The target was the outer membrane lipoprotein carrier protein LolA from Curtobacterium, possibly a single domain of it.

Target sequence: MRFDTVLTQAERSVLPTEVAALRLPRRRLARGVSVSRDGRGRPWQFQAVVDDRDESWTFDRQGDTHRDRYADGVLHSVDGPGEVSFPRSGAVAPAVRMLTPEMLLLWGPPASYSPVLVQRIKGHWLLFTFEHEHDPAHRRTLVIDERDGIAHRSYEADRITMITSVRVLDDDEPIPPRPRFPRLQEWPSVEY

The starting design was a 64-residue minibinder with two helices.

Starting sequence: MTKEELREYLKKLEQEHEFKIKVLNMRIEAKKGDKTAYEELKRKKEVVNKNFRRAAKLIKEMIA

In silico complex, binder last:
């Protein structure tokens, strides 16, 4: 990928491939937080388990009473012991896609956003700037760690989503239960 | 969901799948010199195709 220059159409078309190539297909556990930039919404925490090898994930969100599970092309919302949600297909929680950032709706048509600039910051952080197809003042930003290929920060007009920890799970390690989310005492610092 | 909403969702799923396969094909081509990575990406492509076919079949049955 080229840095510090406005991207051509050809350069934009290969970026999702280059982003995907930054990571090994692994089973990862991540914790994160999403905060409103304008103070209108409450912050919420989350846990995600993503297995990039088989396209599966599990998502727990603070304030929900259910766990979302995507596997074998279908989404299930698990509402606790003994409850069954219908199979659903194709749905992906947006925060989960930070662990597979090439799958965010940011990489040109049919998405409404396209990448326009990539910058290297502080050694191993890659800052991606995206513009809306109809209004270039509407921008999104991803901060991707070059070493793990994960978006650790996502900046939208009204919301910032941050990965606060990530680790690789062993292949036979069970998916952790829905966590007890701690009370947020302070907003996490925004860092590059 | 209405049948028309399901048809639109299926169309979006097909577009997303085509994008996934495009990216995977480019990664596979780039890794032809690395047998371990090449085989792993080929296996992932099989999984992505299997998952898409299963999801598409389910949606088509819901439309019927």

The site on the target included an acidic patch (D52, D54, E55, D72), a helical stretch from P16 to A21, a loop from F86 to S89, and a largely nonpolar segment from P101 to A111 containing the acidic E102. All structures and binding outcomes here were computed by a prediction model, and none was measured experimentally. Each trial made replacements in the working design, the best binder so far, and was compared with it.

## Trial 1: K44L/V48K

In helix 2, binder K44 formed a salt bridge and a backbone hydrogen bond with target D52, while V48 rested against target E55. Predicted binding was greatly reduced, and the starting design was retained. The variant could not be placed on the target with confidence, so its contacts offered no explanation. Losing the salt bridge or crowding the snug valine site may have contributed.

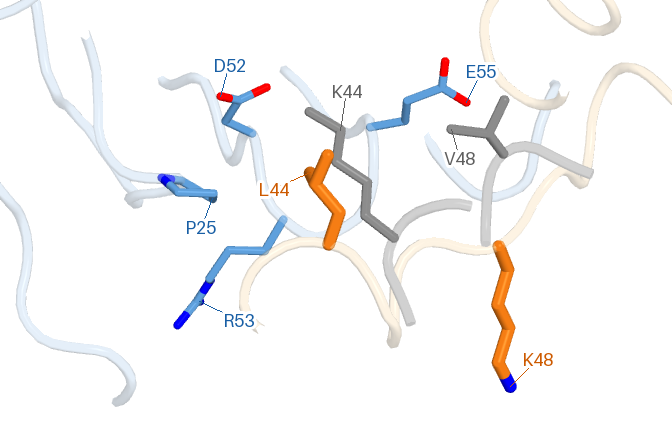
K44L/V48K laid onto the earlier pose near target D52, R53 and E55, with old side chains gray, new ones orange and target residues blue. Dashes in these pictures mark polar contacts in a single prediction; some don't hold up in repeat predictions, and the text doesn't count them.

## Trial 2: K20R/A55S

Binder K20, in helix 1, paired with target E55 and lay against M103; A55, in helix 2, only grazed target G73. The modelled interaction got stronger, and this variant became the working design. R20 formed salt bridges with both target E55 and E102, and S55 hydrogen-bonded to the backbone of target G73. Arginine's broad charged tip can span neighbouring carboxylates, and serine adds a hydroxyl with little bulk. Either replacement could have supplied the gain.

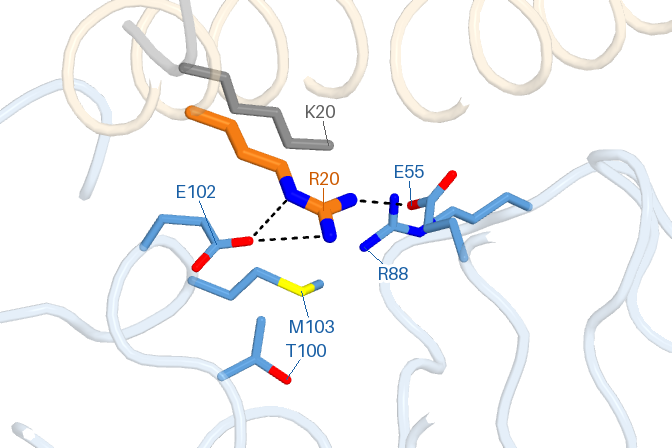
K20R near target E55, E102 and M103.

## Trial 3: F19W/V48T

Binder F19 sat against target W107 and P110, and V48 against target E55. The pair reduced predicted binding and was dropped. W19 kept target W107 but met G108 and P109 instead of P110, while T48 hardly reached E55. Binder N51 also lost its hydrogen bond to target E55. The larger ring may have fitted less well, or the polar threonine may have loosened helix 2.

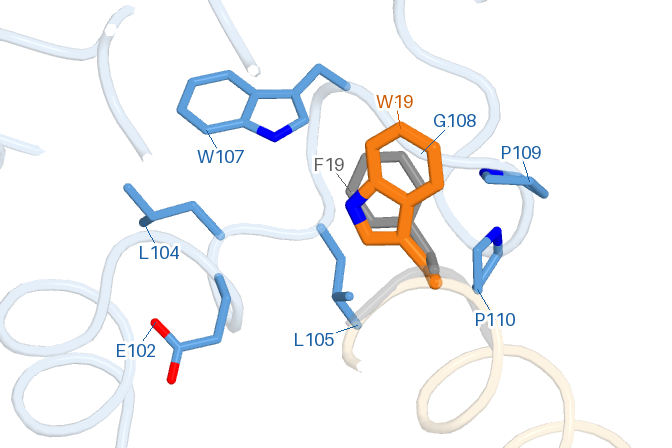
F19W beside target W107, G108, P109 and P110.

## Trial 4: E16V

Binder E16, in helix 1, formed a salt bridge with target R97. With valine there, the modelled interaction got weaker, so E16 stayed. V16 made no lasting contact, and binder R20 lost its bridge to target E102. A short, uncharged side chain could not pair with the arginine, which probably cost helix 1 an anchor.

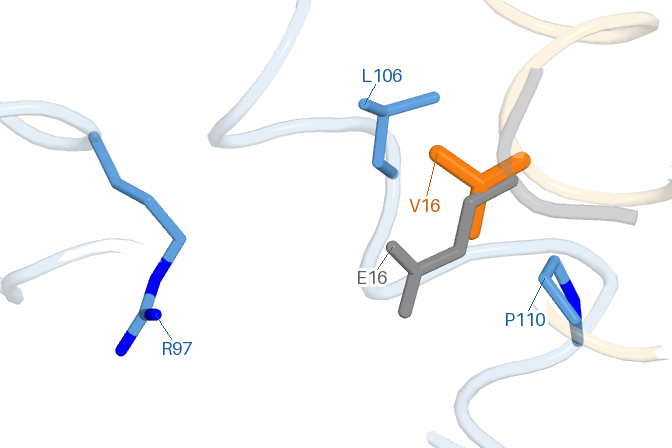
E16V near target R97, L106 and P110.

## Trial 5: M26A

Binder M26 lay against target P16 and T17. Predicted binding was essentially unchanged, and the replacement was not adopted. A26 merely brushed target T17, suggesting that the methionine's packing had contributed little.

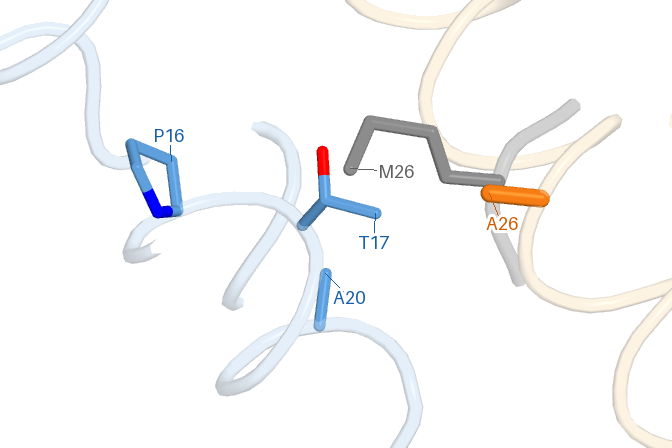
M26A beside target P16, T17 and A20.

## Trial 6: M1L/R20D

At the binder's N-terminus, M1 touched target F86, while R20 bridged target E55 and E102 and lay against M103. The modelled interaction became much weaker, and both replacements were discarded. L1 still touched target F86, but D20 kept only M103. The likelier cause was the aspartate, which removed the salt bridges and brought negative charge toward the glutamates, although it was not tested alone.

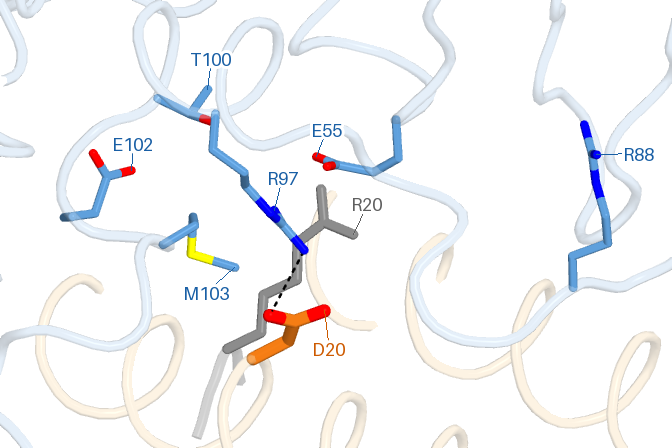
R20D near target E55, E102 and M103.

## Trial 7: L13K/E40D

Binder L13 had no consistent contact with the target; E40, in helix 2, packed and paired with target R26. Predicted binding stayed about the same, as did the working design. K13 also made no regular contact, and D40 kept the salt bridge while losing the packing. Retaining the negative charge apparently sufficed.

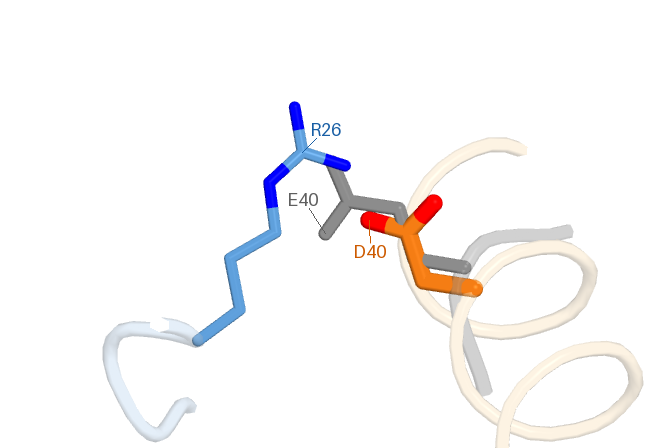
E40D beside target R26.

## Trial 8: R54E

Binder R54, in helix 2, lightly touched target D72 and V74. Glutamate sharply reduced predicted binding and was rejected. E54 grazed target D72 and G73, and binder N51 lost its hydrogen bond to target E55. Charge acts beyond direct contact, so repulsion from the acidic patch could explain such a large effect at a lightly touching position.

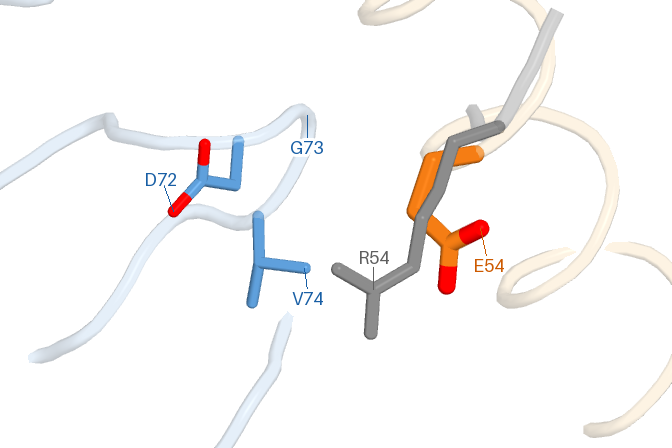
R54E near target D72, G73 and V74.

## Trial 9: R54T

The same binder arginine, at the edge of target D72 and V74, was exchanged for a small neutral residue. The modelled interaction got weaker, though less so than with glutamate, and R54 was kept. T54 settled against target G73. Together, these trials suggested that positive charge helped here, with its removal costly and its reversal costlier.

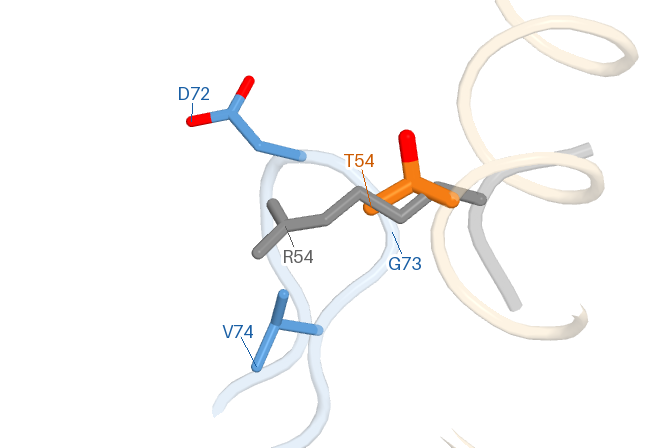
R54T near target D72, G73 and V74.

## Trial 10: Y9F

Binder Y9, in helix 1, lay along target F86, R88 and S89 and hydrogen-bonded to the backbone of the last two. Removing its hydroxyl left predicted binding about level, and the working design kept tyrosine. F9 lost those bonds and only skimmed target G90 and A91. The bonds may have offered little advantage over bonds to water.

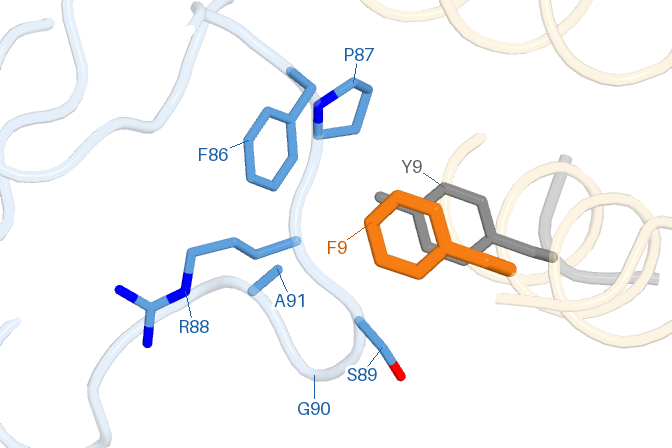
Y9F along the target stretch from F86 to A91.

## Trial 11: F19S/L24A

In helix 1, binder F19 rested on target W107 and P110, and L24 on target E102. Predicted binding was greatly reduced, and neither replacement was kept. The binder shifted, S19 scarcely reached target L105 and P110, and A24 had no stable contact. Stripping away nonpolar bulk probably unseated the helix, though the share of each replacement remained unknown.

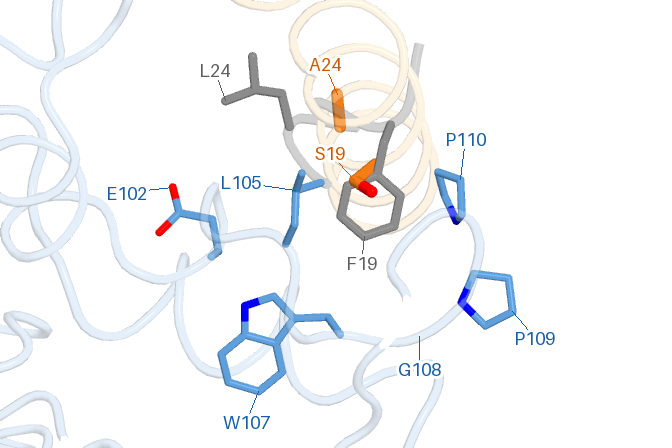
F19S/L24A near target E102, L105, W107 and P110.

## Trial 12: N51F

Binder N51, in helix 2, hydrogen-bonded to target E55 and the backbone of D54, and touched D72 and G73. Phenylalanine made the modelled interaction far weaker, so N51 remained. F51 lay against target E55, Y70, D72 and G73 but could form neither hydrogen bond. Covering acidic groups with a nonpolar ring, without giving them bonding partners, probably outweighed the added packing.

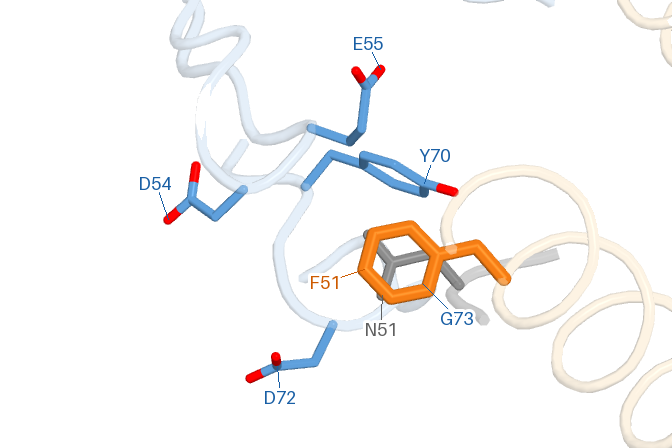
N51F among target D54, E55, Y70, D72 and G73.

## Trial 13: R20W

Binder R20 paired with target E55 and E102 and touched M103. Predicted binding was heavily reduced, and arginine was retained. W20 contacted only target M103, and the binder moved on the surface. Like aspartate, tryptophan lost the salt bridges, suggesting that this position depended on positive charge and that bulk was no substitute.

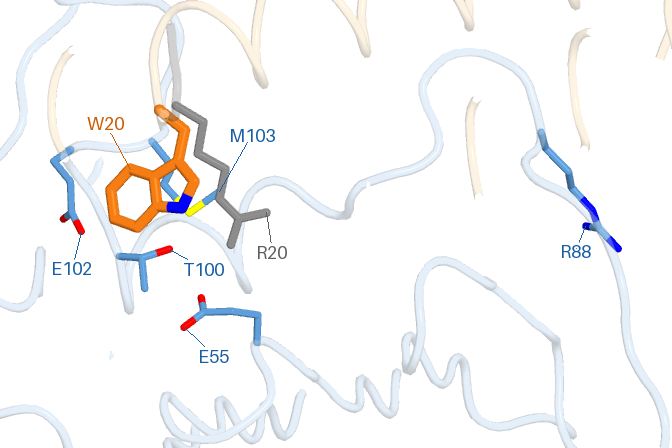
R20W near target E55, E102 and M103.

## Trial 14: M26S

Binder M26, resting on target P16 and T17, was replaced by a small polar residue. The modelled interaction was about as strong as before, and methionine stayed. S26 made only glancing contact with target T17. As with alanine, the result pointed to a position that carried little of the interface.

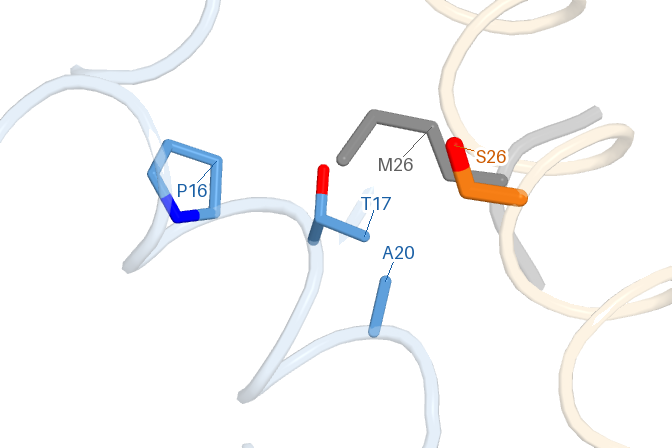
M26S beside target P16, T17 and A20.

## Trial 15: V23F

Binder V23, in helix 1, touched target E102 and W107. Predicted binding was improved, and F23 joined R20 and S55 in the working design. The ring kept both contacts and reached target V19, A20 and P101, while binder F19 gained contact with target L106 and A111. Phenylalanine probably filled a mostly nonpolar hollow that valine had left partly empty.

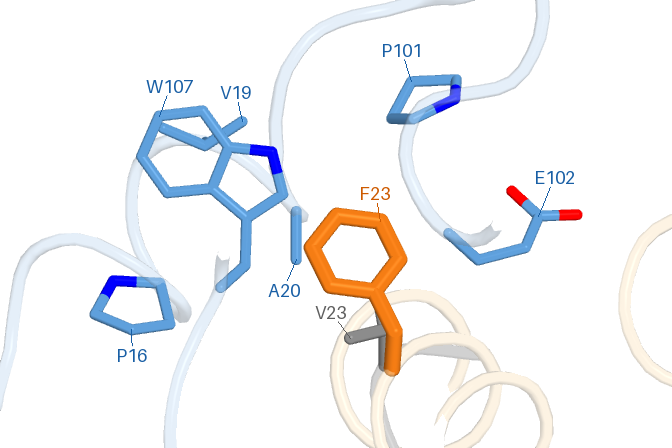
V23F among target V19, A20, P101, E102 and W107.

## Trial 16: R27Q

Binder R27, in helix 1, lay against target A20 and L24. Predicted binding was effectively unchanged, and the replacement was not carried forward. Q27 kept target A20 but lost L24. The arginine had formed no salt bridge, which may explain why its charge was dispensable.

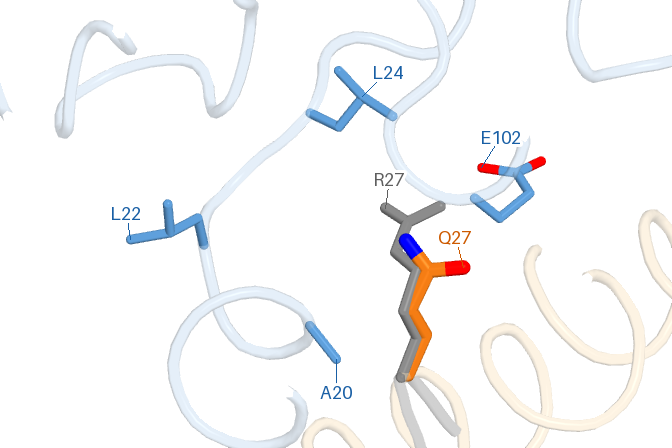
R27Q near target A20, L22 and L24.

## The final design

The best design overall came from trial 15 and carried K20R/V23F/A55S. Its predicted binding was greatly improved over the start, and its interface was modelled with confidence.

Final sequence: MTKEELREYLKKLEQEHEFRIKFLNMRIEAKKGDKTAYEELKRKKEVVNKNFRRSAKLIKEMIA

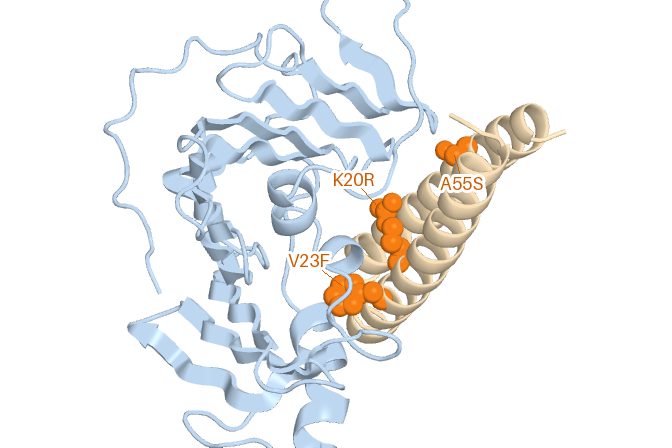
The final complex, with the target pale blue, the binder pale orange and the side chains that differ from the start as orange spheres.

## What the target wanted

On binder helix 1, the predictions favored an aromatic ring at position 23, between target V19, P101 and W107. They also favored positive charge at 20, facing target E55 and E102, and an acid at 16, facing target R97. On helix 2, they favored a hydrogen-bonding asparagine at 51 and positive charge at 54, beside the acidic patch.

Binder F19, L24, K44, V48 and S55 looked worth keeping, though each was changed only alongside another position. Positions 9, 13, 26, 27 and 40 tolerated the replacements tried.

The predictions argued against acidic or uncharged residues at binder positions 20 and 54, a nonpolar ring at 51, and shrinking 19 and 24 together. Added bulk was favored where it filled nonpolar space, and disfavored where it displaced the partners of the target's acidic groups.